# Side-chain swaps in a minibinder for the SHIP1 SH2 domain

The target is the SH2 domain of mouse phosphatidylinositol 3,4,5-trisphosphate 5-phosphatase 1 (SHIP1).

Target sequence: WNHGNITRSKAEELLSRAGKDGSFLVRASESIPRAYALCVLFRNCVYTYRILPNEDDKFTVQASEGVPMRFFTKLDQLIDFYKKENMGLVTHLQYPV

Starting binder: MSEAERQERLQLRAHRLQRRIDRYQEETAKIKIRRLRRAGASEEAVHAVRDELEQKQDKVDLVLNKAHAQGNWVDAVVTVKKTLAEAKADLAAQ

A model of the two together, with the target as the first chain:
């Protein structure tokens, strides 16, 4: 699911080809070190969430309003957490692309 | 049609407009970077162009994510229509 430095448009192409709700991938930020974007397909629409590092090199998703911030030491721990339903994404992560 | 169906159509429209915005903004960034490299500009200058692109993309993502959380896409469609016009104008100005 970690695609490195691909464009937003390429990520949308890959997710549209997969076509299933909960299809997801991660792409690297080209401008912010250790920042990523989490891209999730839901009802043929791609929703994108920024993953940002904090001062302690932990990752967080730029959360929806009203969702408490969660911090993860590793990116795969972040992905595993958001495989659970109702964690604040458009849908839970189901199918790595 | 029901209000739920209306919102689903607006959601689809907002995402289609976002894809169009992305194409214009990415092309503008490609042109700017090509010019900088031809001119022998620093990697800091190239990085600044990429940072500007990502900030613009993040703003549109937040608009759509908020509309989904609220279940109301009317203001999001208005905003992304304006953003699309700006993205077109920015590319045309290159």
């Amino acid at each position: 699911w970690n695609h490195g430095n691909i464009t937003r448009s390429k990520a949308e192409e890959l997710l549209s080809r997969a076509g299933k709700d909960g299809s997801f991938l991660v792409r690297a930020s080209e401008s912010i070190p250790r920042a990523y974007a989490l891209c999730v397909l839901f009802r043929n629409c791609v929703y994108t969430y920024r993953i940002l590092p904090n001062e302690d090199d932990k990752f967080t998703v730029q959360a929806s309003e009203g969702v408490p911030m969660r911090f993860f030491t590793k990116l795969d721990q972040l992905i595993d957490f958001y495989k659970k339903e109702n964690m604040g994404l458009v849908t839970h992560l189901q199918y790595p692309v | 049609m029901s209000e739920a169906e209306r919102q689903e159509r607006l959601q689809l429209r907002a995402h289609r407009l976002q894809r169009r915005i992305d194409r214009y903004q990415e092309e503008t960034a490609k042109i700017k970077i090509r010019r900088l490299r031809r001119a022998g500009a620093s990697e800091e200058a190239v990085h600044a162009v990429r940072d500007e692109l990502e900030q613009k993309q993040d703003k549109v993502d937040l608009v759509l994510n908020k509309a989904h959380a609220q279940g109301n896409w009317v203001d999001a469609v208005v905003t992304v229509k304006k953003t699309l016009a700006e993205a077109k104008a920015d590319l045309a100005a290159q």

All structures and outcomes here are computed, so "stronger" and "weaker" reflect predictions rather than measured affinities.

## 1. W73V

The binder's W73, in helix 3, rests against target Y47. With valine in its place, the variant is expected to be a stronger binder, and it becomes the incumbent.

V73 makes no lasting contact with the target. Elsewhere, binder L12 meets target C45, binder Q70 hydrogen-bonds to target E65, and binder Q11 trades its hydrogen bond to Y47 for packing. Removing the bulky indole may let the helices settle differently, although binder D22 loses its salt bridge to target R8.

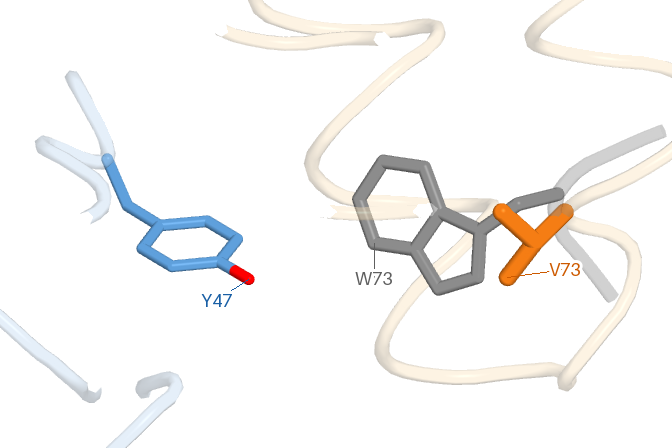
W73V beside target Y47, with the old side chain in gray, the new one in orange and the target in blue. In every panel, a dashed line is a polar contact in that particular model; the text goes by what most predictions agree on, which may be fewer bonds.

## 2. R19D

In helix 1, binder R19 only grazes target E12 and N44. Reversing its charge leaves predicted binding about the same, so the incumbent stays.

D19 sits near the likewise negative E12, while binder D22 regains its salt bridge to target R8. The repulsion and the attraction may roughly cancel.

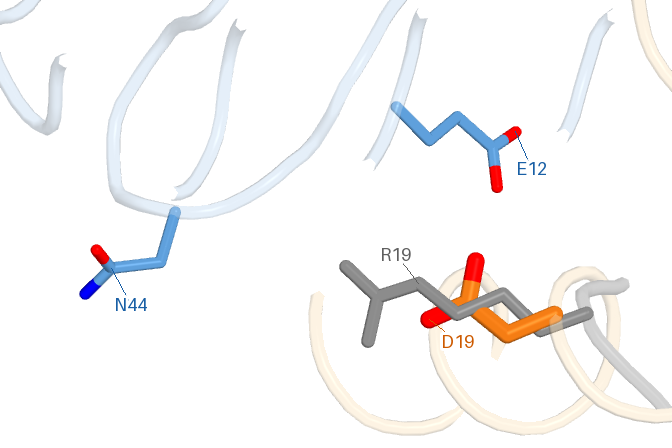
R19D with target E12 and N44.

## 3. V74E

Binder V74 lies in helix 3 and has no persistent partner on the target. The glutamate variant is expected to bind about as well as the incumbent and is not kept.

E74 finds no partner either, which probably explains why adding a charge here matters so little.

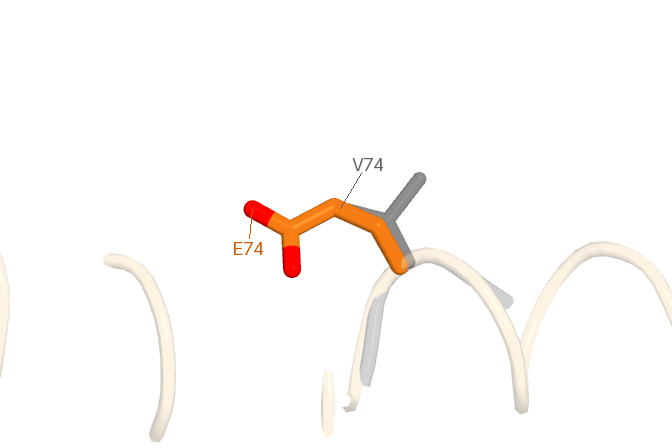
V74E, with no target residue near enough to be drawn.

## 4. Q11R

Binder Q11, in helix 1, lies against target Y47. Arginine here is expected to make a stronger binder, and W73V+Q11R becomes the incumbent.

R11 hydrogen-bonds to Y47 and to the backbone of target R43, and packs against R43 despite their shared charge. Its long reach and hydrogen-bond donors plausibly outweigh that repulsion. Other contacts shift too: binder H15 moves its hydrogen bond from the target's V46 backbone to Y47, binder H68 bonds to the target's V90 backbone, and binder D22 again pairs with target R8.

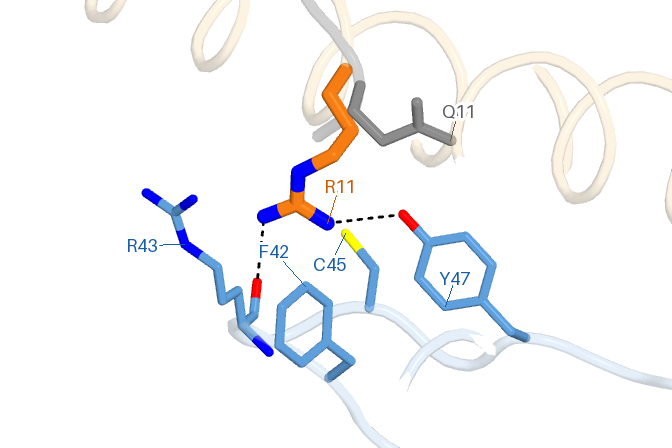
Q11R among target F42, R43, C45 and Y47.

## 5. H15F

The ring of binder H15, in helix 1, presses against target C45 and Y47 and hydrogen-bonds to the latter. Phenylalanine is expected to give neither a stronger nor a weaker binder, and histidine stays.

F15 covers the same two residues without the hydrogen bond. This suggests that the packing of a flat ring counts for more here than its polar atoms.

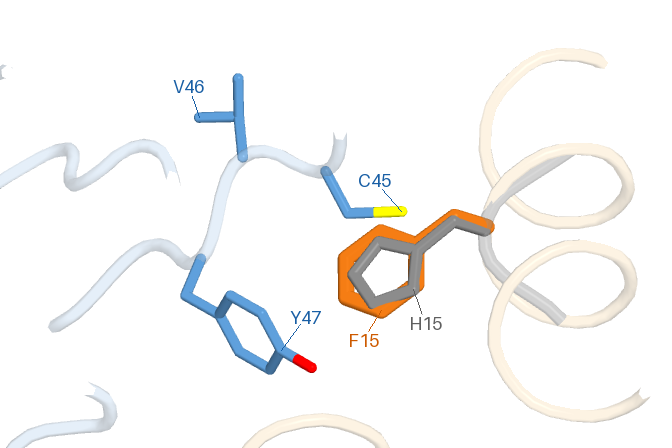
H15F next to target C45, V46 and Y47.

## 6. R11L

Leucine replaces binder R11, the helix 1 residue that hydrogen-bonds to target Y47 and the R43 backbone. This variant is expected to be a weaker binder and is set aside.

L11 merely brushes target C45 and Y47, and binder H15 and H68 lose their hydrogen bonds to target Y47 and V90. Leucine removes the like-charge pairing with R43, but a shorter, nonpolar side chain apparently cannot replace arginine's bonds.

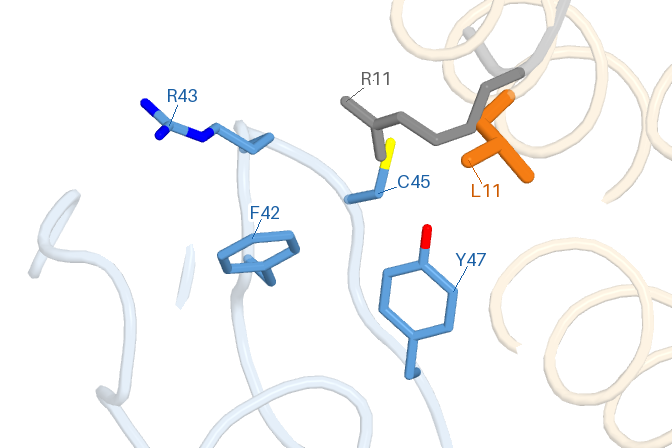
R11L with target F42, R43, C45 and Y47.

## 7. Q57E

In helix 2, binder Q57 leans on target R8. Swapping it for glutamate makes little difference to expected binding, and the incumbent holds.

E57 packs against R8 much as glutamine does, and binder H68 loses its hydrogen bond to target V90. No salt bridge forms at position 57, which may be why the complementary charge brings no benefit.

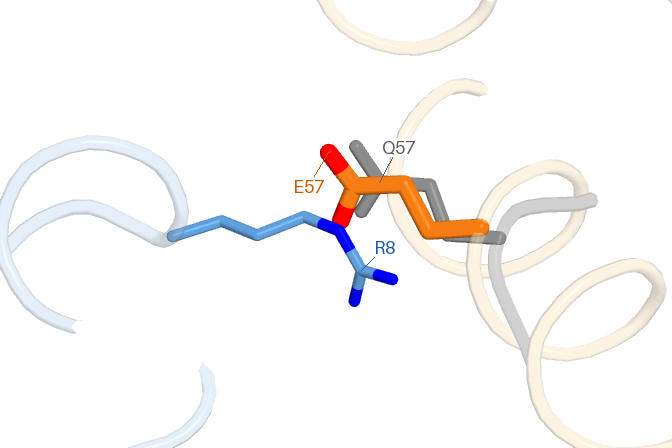
Q57E alongside target R8.

## 8. R11E

This swap reverses the charge of binder R11, which links helix 1 to target Y47 and the R43 backbone. The expected result is a much weaker binder, so arginine remains.

E11 still hydrogen-bonds to Y47 but loses the hold on R43. A carboxylate cannot donate a hydrogen bond to a backbone carbonyl, and it may also repel binder E8 one turn away, which could explain why it fares worse than leucine. A nearby target arginine does not by itself make an acid favorable.

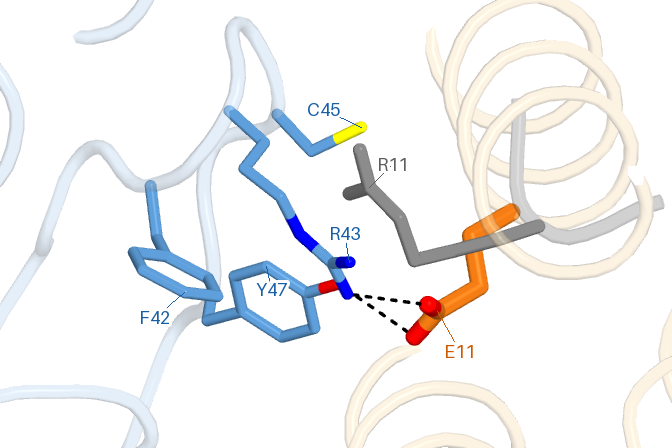
R11E near target F42, R43, C45 and Y47.

## 9. N65W

Binder N65, in helix 2, meets a target strand, hydrogen-bonding to the T48 backbone and touching Y49. With tryptophan, the design is expected to be a far weaker binder, and the swap is dropped.

W65 packs against target Y49, L89 and V90, but the T48 bond is gone, as is the one from binder H68 to V90. The large ring probably crowds this site and disturbs how the helix sits, despite the added hydrophobic contact.

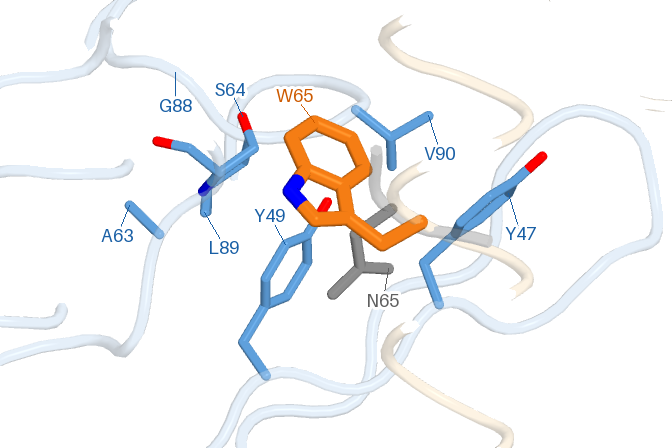
N65W amid target residues including Y47, Y49, L89 and V90.

## 10. E26R

Binder E26, in helix 1, has only glancing contact with target R8 and S9. Predicted binding is essentially unchanged with arginine, which is not carried forward.

R26 just skims S9. The position seems too peripheral for either charge to matter much.

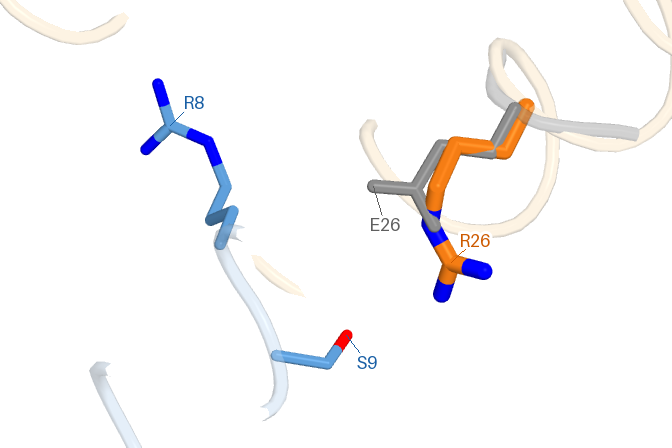
E26R with target R8 and S9.

## 11. D58N

Binder D58, in helix 2, forms a salt bridge with target R50. Its neutral counterpart, asparagine, is expected to yield a stronger binder, making W73V+Q11R+D58N the incumbent.

N58 lies against target R50 and hydrogen-bonds to both it and target Q62. Binder E54 also gains a bond to the target's S31 backbone. An amide can both donate and accept hydrogen bonds, and the lost charge may be dispensable because E54 already pairs with the same arginine.

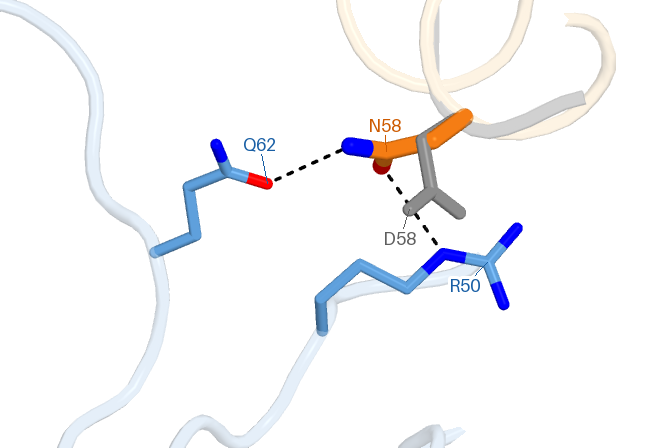
D58N beside target R50 and Q62.

## 12. N65T

Threonine takes the place of binder N65, the helix 2 partner of target Y49 and the T48 backbone. The variant is expected to be a comparable binder, and asparagine is retained.

T65 loses the backbone bond but nestles against target Y47 and Y49. That bond therefore looks replaceable, which points to bulk as tryptophan's likely problem.

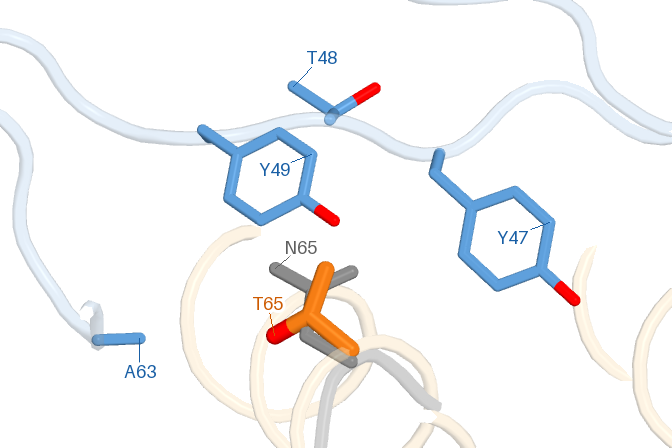
N65T with target Y47, T48, Y49 and A63.

## 13. E8L

Early in helix 1, binder E8 makes a salt bridge to target R43. A weaker binder is expected when leucine replaces it, so the incumbent stands.

L8 hardly reaches R43, and binder R11 loses its hydrogen bonds to the backbone of target F42 and R43. The glutamate seems to do two jobs, attracting the target's arginine and helping to position the binder's.

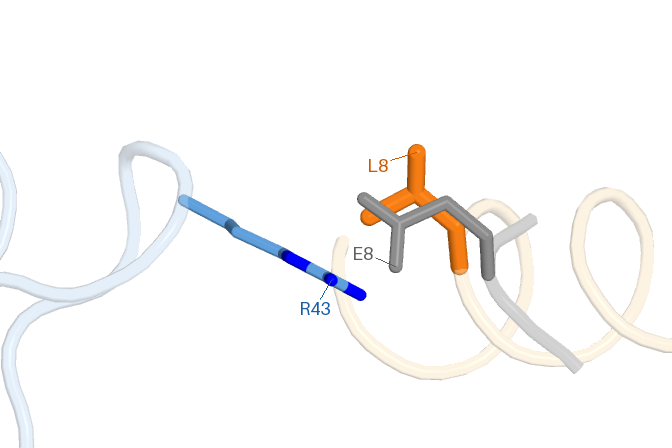
E8L next to target R43.

## 14. H47Q

Binder H47, in helix 2, touches S31 in a target loop and hydrogen-bonds to its backbone. With glutamine, expected binding is on a par with the incumbent's, and the swap is not adopted.

Q47 bonds to the backbone of neighboring target E30 instead. One polar contact with this loop appears to substitute for another.

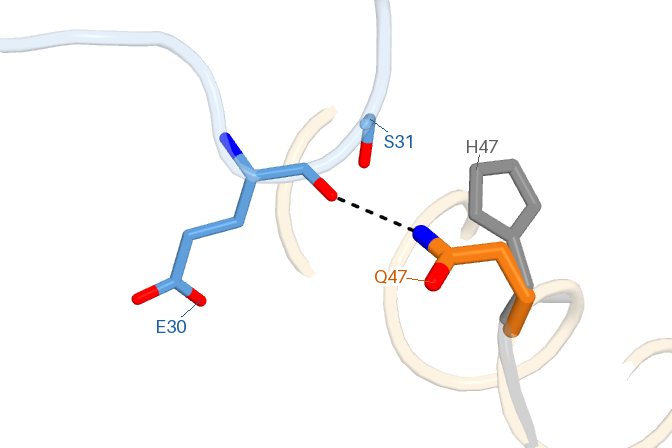
H47Q by target E30 and S31.

## 15. N65I

Binder N65, which ties helix 2 to the target's T48 backbone and Y49, now becomes isoleucine. The variant is expected to bind about equally well, leaving the incumbent in place.

I65 keeps the Y49 contact, and its side chain cannot hydrogen-bond. As with threonine, modest size seems to matter more than polarity.

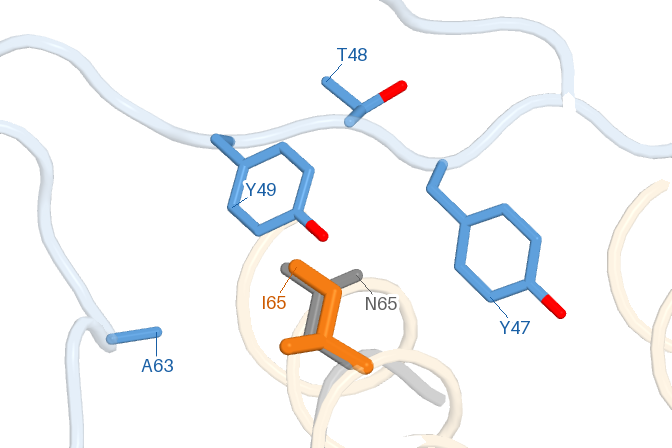
N65I among target Y47, T48, Y49 and A63.

## 16. H15I

Isoleucine replaces binder H15, the helix 1 residue that contacts target C45 and both packs against and hydrogen-bonds to Y47. This variant is expected to be a much weaker binder and is discarded.

I15 retains C45 but loses Y47, and binder R11 loses its bond to the target's F42 backbone. Since phenylalanine is tolerated, the likely requirement is an aromatic ring spanning C45 and Y47, a shape that branched isoleucine lacks.

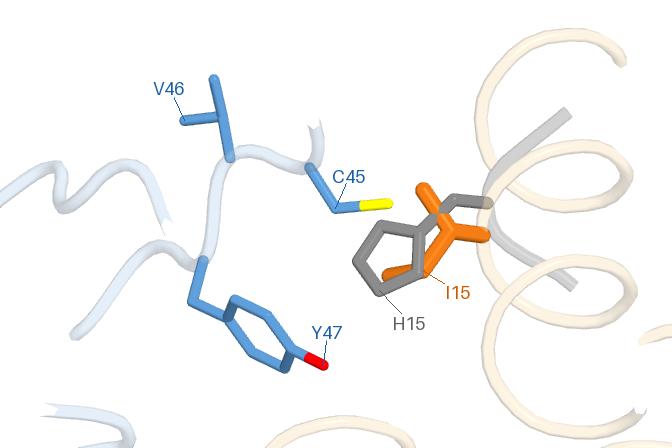
H15I with target C45, V46 and Y47.

## The final design

The best design is W73V+Q11R+D58N. It is expected to be a much stronger binder than the starting design, and its interface is predicted with confidence.

Final binder: MSEAERQERLRLRAHRLQRRIDRYQEETAKIKIRRLRRAGASEEAVHAVRDELEQKQNKVDLVLNKAHAQGNVVDAVVTVKKTLAEAKADLAAQ

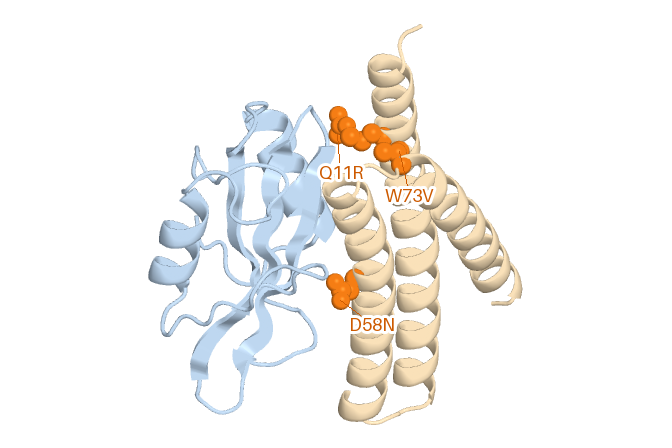
The whole final complex, with the target in pale blue, the binder in pale orange and the side chains that differ from the start as orange spheres.

## What this target wants from a binder

On binder helix 1, the predictions favor glutamate at 8 to pair with target R43, arginine at 11 to reach target Y47 and the F42 and R43 backbone, and an aromatic ring at 15 against target C45 and Y47.

On binder helix 2, they favor asparagine over aspartate at 58, linking target R50 and Q62, and a modestly sized residue at 65 against target Y49. Binder D51 and E54 engage the target loop around S31, while binder D22 and D61 pair with target R8, though no swap tests these acids. In helix 3, valine is preferred to tryptophan at 73. The swaps tried at binder positions 19, 26, 47, 57 and 74 make little difference.

The predictions disfavor leucine at binder positions 8 and 11 and, more sharply, glutamate at 11, isoleucine at 15 and tryptophan at 65. Side chains that fit the local shape and hydrogen-bonding groups appear to serve better than simply adding opposite charge or hydrophobic bulk.